# Mutational analysis of a minibinder against an AraC family regulator

The target is an AraC family transcriptional regulator from Listeriaceae.

Target sequence, possibly a single domain of the protein: PKKEAATSSKTSGEHKEIKQAIRYIKKNIHRSITLEEVANHVYLSPFYLSKLFKNELNINFINYVNEQKMLYAKEQLEKSDWAVHTIAKNLGFSRASYFCKVFKKEFKMTPKEYRDSLK

Starting minibinder sequence: MSLAERLYREFLREYREKRRRYPGSRRIREAMRRHLRRFRRALRRLARGASEEVLEDAFDAALLSFQSGIEEVLFEEAEEAQ

Predicted structure:
């Protein structure tokens, strides 16, 4: 039972911390977010938080954060008339051009093209 | 100061911050050095005629790759510690 109990305990604790990390990321999506600050928030080392993201979500932390920012950006393009550069700035991107490249990689079109496609 | 030099200094700030955070890991230090060398080389190639937008895009991509590469080593070390 030692292996099973330890595995069950780790899995249960890991589910709590990953949920807390995801919640923190969503709450703070409007700014730059680091692995180290999230790890501190959920009381884990960066080593173990990195492990949680890879093992539970099959994606590393920084790419997960960028993916979530792109989903938020898509929502803002649908719901608001904010300029693309304003959306990028409000998501912590220092350069709109880079934001557009990441968005296009994720959704296969630029933010402007996406918004235009909804009309 | 040129844009390339300013971007290099900005990358170095991130580099130094990560070095302080992970002082005991040889693998993280080696990965960090590889990313710094790669970025420096890219800047030398691009600064000779690249627009500011191209230089800034290269910086943003390099910084993401640096952060992701460190995370890969962190993951590997966490797996080995189990």
């Amino acid at each position: 039972p030692k292996k099973e109990a330890a595995t069950s305990s780790k899995t249960s604790g890991e589910h709590k911390e990953i949920k807390q990390a995801i919640r923190y990321i969503k709450k703070n999506i409007h700014r730059s977010i680091t692995l180290e600050e999230v790890a501190n928030h959920v009381y884990l080392s960066p080593f173990y938080l990195s492990k949680l993201f890879k093992n539970e979500l099959n994606i590393n932390f920084i790419n997960y954060v960028n993916e979530q920012k792109m989903l938020y950006a898509k929502e803002q393009l649908e719901k608001s008339d904010w300029a693309v550069h304003t959306i990028a700035k409000n998501l912590g991107f220092s350069r709109a051009s880079y934001f557009c490249k990441v968005f296009k990689k994720e959704f296969k079109m630029t933010p402007k093209e996406y918004r235009d496609s909804l009309k | 100061m040129s844009l390339a030099e300013r971007l290099y200094r900005e990358f170095l700030r991130e580099y130094r911050e990560k070095r302080r955070r992970y002082p005991g890991s040889r693998r993280i230090r080696e990965a960090m050095r590889r990313h710094l060398r790669r970025f420096r080389r890219a800047l030398r190639r691009l600064a000779r005629g690249a627009s500011e937008e191209v230089l800034e895009d290269a910086f943003d991509a390099a910084l993401l790759s640096f952060q992701s590469g460190i995370e890969e080593v962190l993951f590997e070390e966490a797996e080995e510690a189990q």

All structures and binding outcomes described here come from prediction, and none has been measured.

## Binder contacts around target F47 and I62

The first variant combines F59→D, L74→N and F75→V in the binder's third helix, and in prediction these mutations seem highly unfavorable to binding. In the starting binder, which serves as the initial working design, L74 rests against target F47, F75 lies along target K51 and K54, and F59 only grazes target R95. The variant cannot be placed reliably on the target. Loss of nonpolar surface is a plausible cause, although the effects of the three mutations cannot be separated.

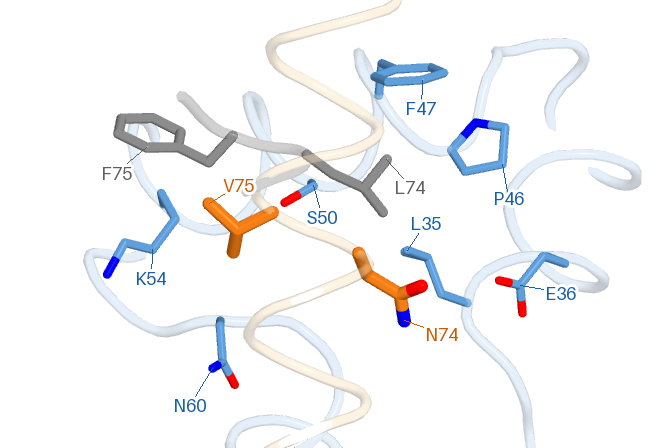
F75→V and L74→N are overlaid on the earlier pose near target F47, S50 and K54, with old side chains in gray, new ones in orange and target residues in blue. The close-ups each come from a single predicted structure, whose polar contacts are dashed; the text follows the consensus of the predictions, so the two can differ.

After K18→Y, Y22→F, E71→D and E77→N, predicted binding deteriorates sharply. In the working design, binder K18 forms a salt bridge with target E36, binder Y22 hydrogen-bonds to the same glutamate, and binder E77 contacts target F47. Binder E71 hydrogen-bonds to the backbone of target F61 and I62. The variant has no dependable binding mode, perhaps because it gives up the charge and hydroxyl that met E36 while also shortening the acid that reached the backbone.

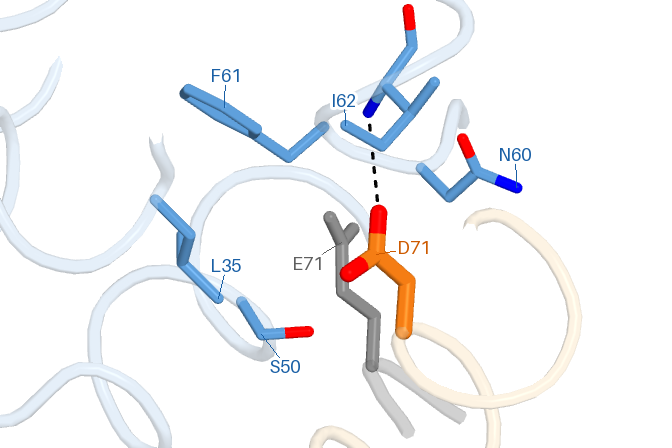
E71→D is shown among target L35, S50, N60, F61 and I62.

## The third helix opposite target R95 and S97

The E56→Q variant is predicted to engage the target less strongly than the working design does. Binder E56 lies against target R95, whereas the glutamine version yields no trustworthy pose. The original contact is not a salt bridge, and it does not readily explain the decline.

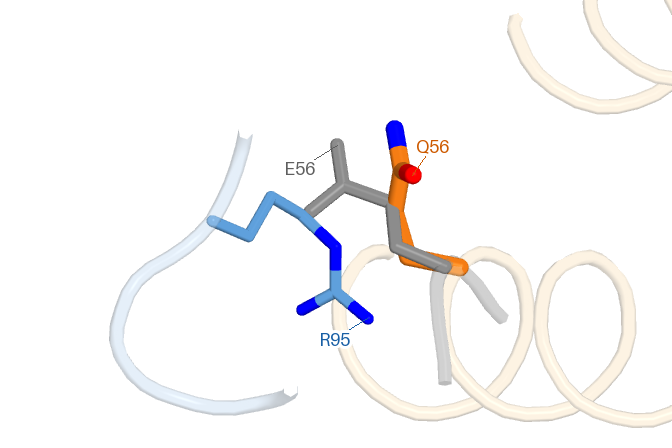
E56→Q is shown beside target R95.

With E56→Y, modelled binding is essentially unaffected. Tyrosine takes over the packing against target R95, while binder E53 and D57 lose their contacts with target S97. A negative charge therefore appears dispensable at position 56, but the ring offers no net gain and is not adopted.

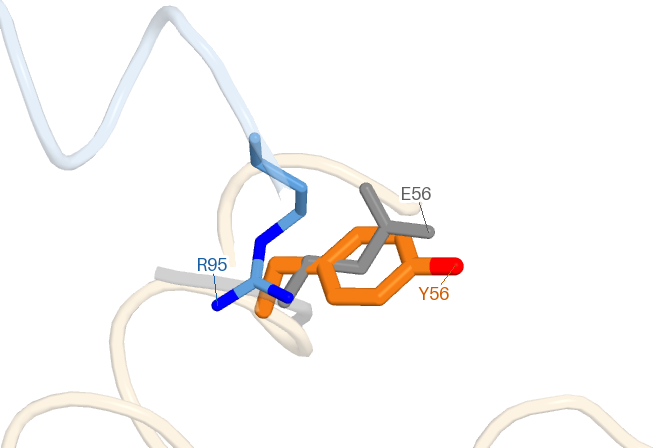
E56→Y is shown beside target R95.

It seems that E53→M, placed in the working design, is strongly unfavorable to predicted binding. Binder E53 touches target S97, and with methionine no reliable complex emerges. This contact explains little, since the preceding variant loses it without penalty.

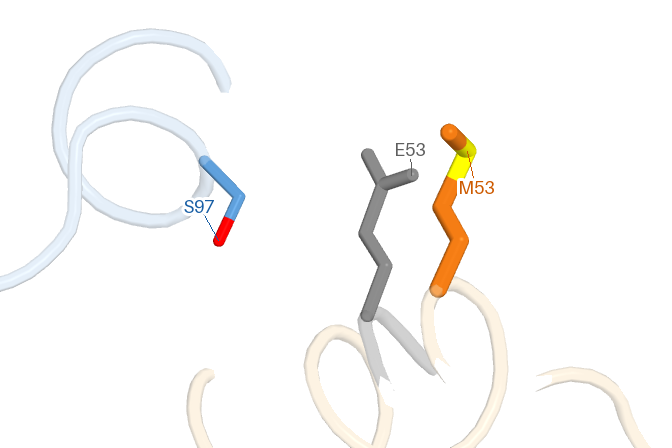
E53→M is shown with target S97.

## The third helix along target S50 to N63

Computed binding of the target after F75→E deteriorates greatly. The binder's phenylalanine lies against target K51 and K54, and the glutamate variant has no well-defined position. An acid might seem a natural partner for two lysines, but lysine also has a long hydrocarbon stem, and this site probably prefers a broad ring that can cover those stems.

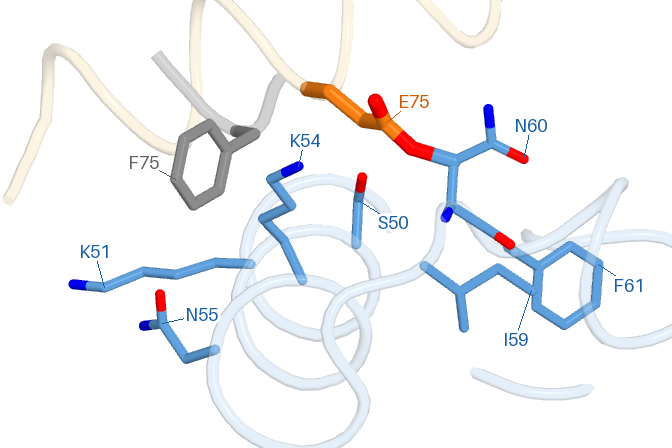
F75→E is shown near target K51, K54 and N55.

The S68→N variant is expected to engage the target more strongly than the working design, which it replaces. Binder S68 hydrogen-bonds to target N60, while asparagine bonds to both N60 and N63. Its longer amide can both donate and accept hydrogen bonds, which suits a pair of target asparagines. This gain apparently outweighs the loss of the binder E53 and D57 contacts with target S97 and of the salt bridge from binder E72 to target K54.

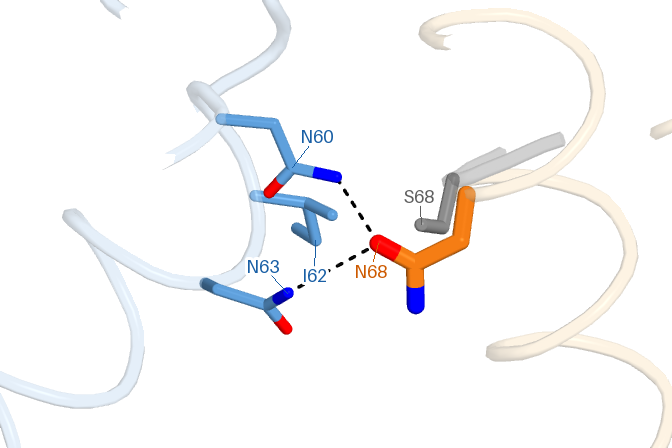
S68→N is shown with target N60, I62 and N63.

In the case of E71→H, predicted binding suffers severely. Binder E71 nestles against target N60, F61 and I62, hydrogen-bonds to the backbone of the latter two, and makes a backbone hydrogen bond with target S50. With histidine, the binder cannot be positioned with confidence. A carboxylate can accept bonds from adjacent backbone amides at once, an arrangement that an imidazole is unlikely to reproduce.

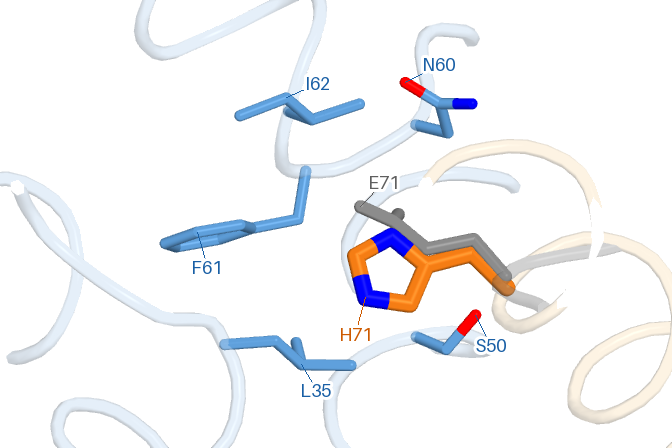
E71→H is overlaid on the earlier pose beside target S50, N60, F61 and I62.

E71→F also seems, by prediction, highly unfavorable to binding. No credible pose takes the place of the glutamate's network. Phenylalanine might complement the nonpolar side chains of target F61 and I62, but it cannot replace the hydrogen bonds to their backbone, which suggests that those bonds are what this site requires.

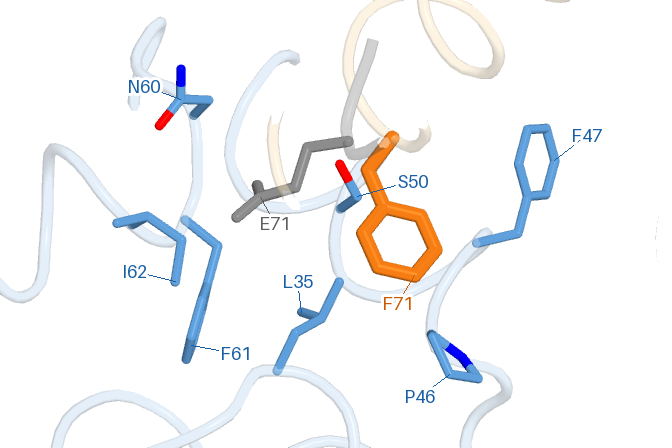
E71→F is shown among target F47, S50, N60, F61 and I62.

## The surfaces at target Y98 and E36

After L63→Y, modelled binding improves, and the mutation joins N68 in the working design. Binder L63 has no consistent target contact, whereas tyrosine reaches target Y98. Nearby, binder D60 gains packing and a hydrogen bond with target S97, along with a hydrogen bond to the Y98 backbone. Binder E56 and L64 lose contact with target R95 and I62, respectively. The aromatic pairing may settle this part of the helix in a position that D60 can exploit.

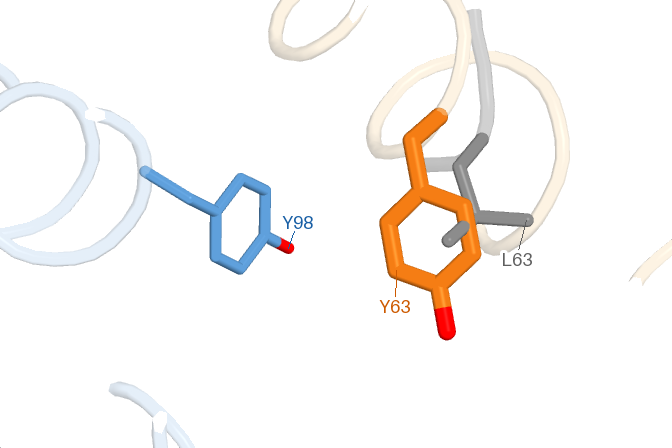
L63→Y is shown with target Y98.

The variant carrying R21→I, G69→A and V73→A is predicted to engage the target more strongly than the working design, and all three mutations are retained. In the binder's first helix, isoleucine preserves the arginine's packing against target E36 but gives up its salt bridge. Binder E79 also loses its hydrogen bond to target N55. Positions 69 and 73 make no persistent target contact before or after, so the contacts do not account for the gain. Alanine favors helices more than glycine or valine does and may stabilize the third helix, though no variant isolates this effect.

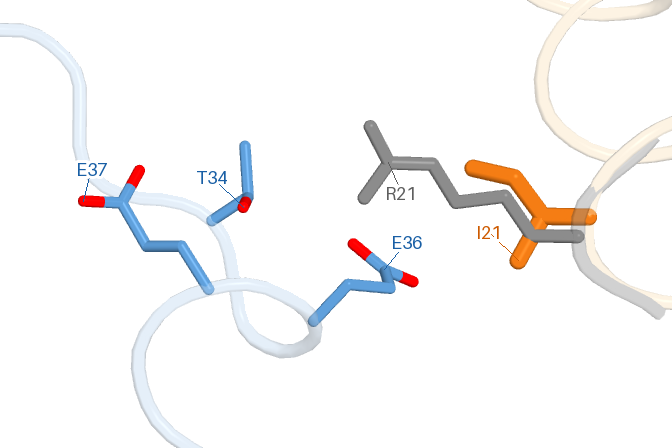
R21→I is shown near target T34, E36 and E37.

As for Y22→R, computed binding suffers badly. Binder Y22 hydrogen-bonds to target E36 and fits against E36, P46 and F47, of which arginine keeps only F47. Binder I28 also leaves F47, and binder E71 loses its hydrogen bonds with target S50 and I62. New contacts from binder L7 and E10 to target R95, and from binder E56 to target S97, do not compensate. These dispersed changes suggest that the tyrosine helps to orient the whole binder.

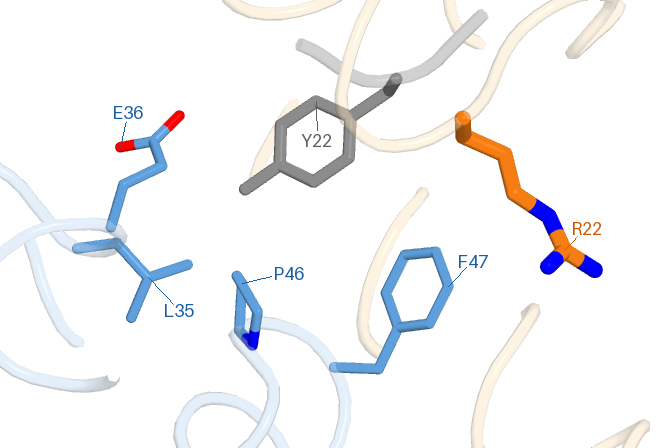
Y22→R is shown with target L35, E36, P46 and F47.

## The binding face of the third helix and its neighbors

Together, L7→W, N68→L, E71→F and E79→D appear very unfavorable to predicted binding, leaving no reliable complex. The mutations remove the binder amide that bonds to target N60 and N63 and the carboxylate that bonds to the target backbone. They also shorten the acid paired with target K51 and enlarge a first-helix residue that only brushes target R95. Because E71→F is severely damaging on its own in an earlier variant, little can be concluded about the other three.

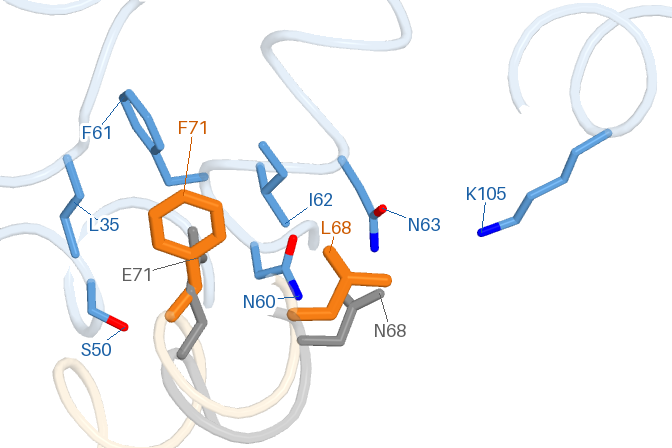
E71→F and N68→L are overlaid on the earlier pose near target N60, F61, I62 and N63.

Following A61→P, Y63→H and E71→L, expected binding deteriorates steeply, and the binder's placement becomes uncertain. In the working design, binder A61 skims target K101 and binder Y63 rests on target Y98. Leucine cannot supply the side-chain hydrogen bonds of E71, proline is liable to disrupt the helix, and histidine offers Y98 a smaller ring. Any of these could contribute.

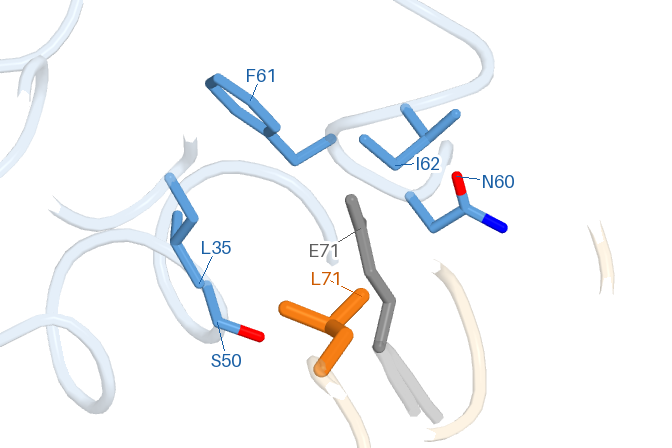
E71→L is shown among target L35, S50, N60, F61 and I62.

The variant with P23→A, A61→S, F75→Y and E77→V is computed to engage the target more strongly, and it becomes the working design. Binder S61 turns a marginal contact with target K101 into a hydrogen bond. Binder Y75 keeps a ring against target K51 and K54 and adds a hydrogen bond to target N55. Binder V77 contacts target F47 as the glutamate did, while loop position 23 remains without a lasting contact. Elsewhere, binder L74 gains contact with target S50, and binder Q67 loses a hydrogen bond to target Y98. The two added hydroxyls offer a reasonable explanation, but the credit belongs to the set.

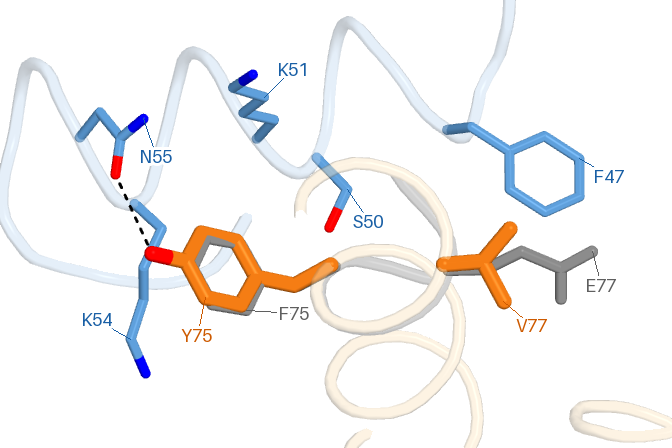
F75→Y and E77→V are shown with target F47, S50, K51, K54 and N55.

With I28→V, R37→E and Q67→L, predicted binding is about the same, and the working design stands. Binder positions 28 and 67 keep their respective contacts with target F47 and I62, and position 37 has no steady partner with either charge. Binder S25 gains contact with target F47, and binder L74 with target P46, to no evident benefit. The packing at 28 and 67 seems tolerant, although opposing effects could cancel.

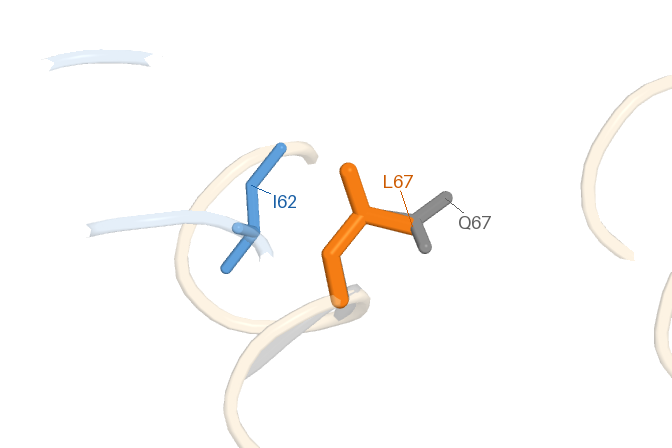
Q67→L is shown beside target I62.

It seems that R33→D, in the binder's second helix, is inconsequential for modelled binding, and it is not kept. Neither side chain makes sustained contact with the target, which probably explains why the charge can be reversed.

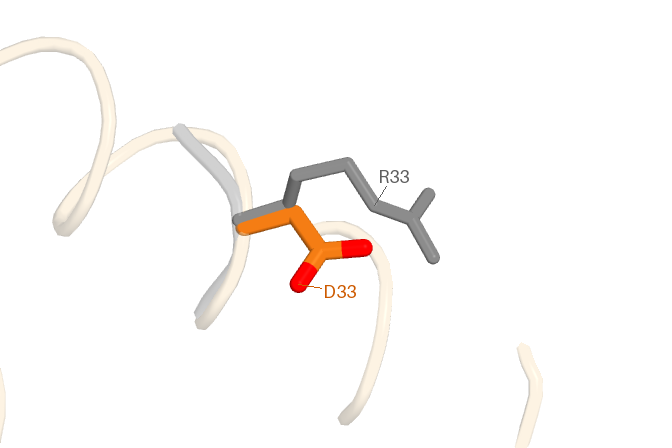
R33→D is shown with no target residue close enough to be drawn.

## What the target favors

The best design carries R21→I, P23→A, A61→S, L63→Y, S68→N, G69→A, V73→A, F75→Y and E77→V. It is predicted to bind far better than the starting design, with a confidently modelled interface.

Final sequence: MSLAERLYREFLREYREKRRIYAGSRRIREAMRRHLRRFRRALRRLARGASEEVLEDAFDSAYLSFQNAIEEALYEVAEEAQ

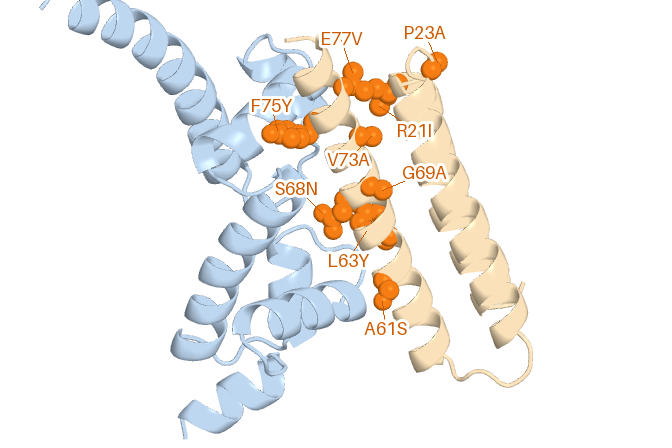
The final complex is shown with the target in pale blue, the binder in pale orange and the side chains that differ from the start as orange spheres.

The predictions favor a binder whose third helix carries most of the interface. They call for glutamate at 71 to bond to the backbone of target F61 and I62, and for an aromatic ring at 75 against target K51 and K54, where tyrosine also reaches N55. Asparagine at 68, spanning target N60 and N63, and tyrosine at 63, against target Y98, each improve predicted binding as single mutations. On the first helix, tyrosine at 22 is favored for its combination of a hydrogen bond to target E36 and packing against P46 and F47.

The supporting contacts are less directly tested. In the favored model, nonpolar binder residues at 28, 74, 77 and 78 surround target F47, and binder S61 bonds to target K101. Binder K18, D57, D60 and E79 pair with target E36, K101, R95 and K51, respectively.

The predictions argue against replacing binder E71 with a ring or a nonpolar side chain, and against E53→M and E56→Q, for reasons the contacts leave unclear. They also disfavor trading the rings at 22 and 75 for charged residues, even when an opposite charge lies nearby on the target.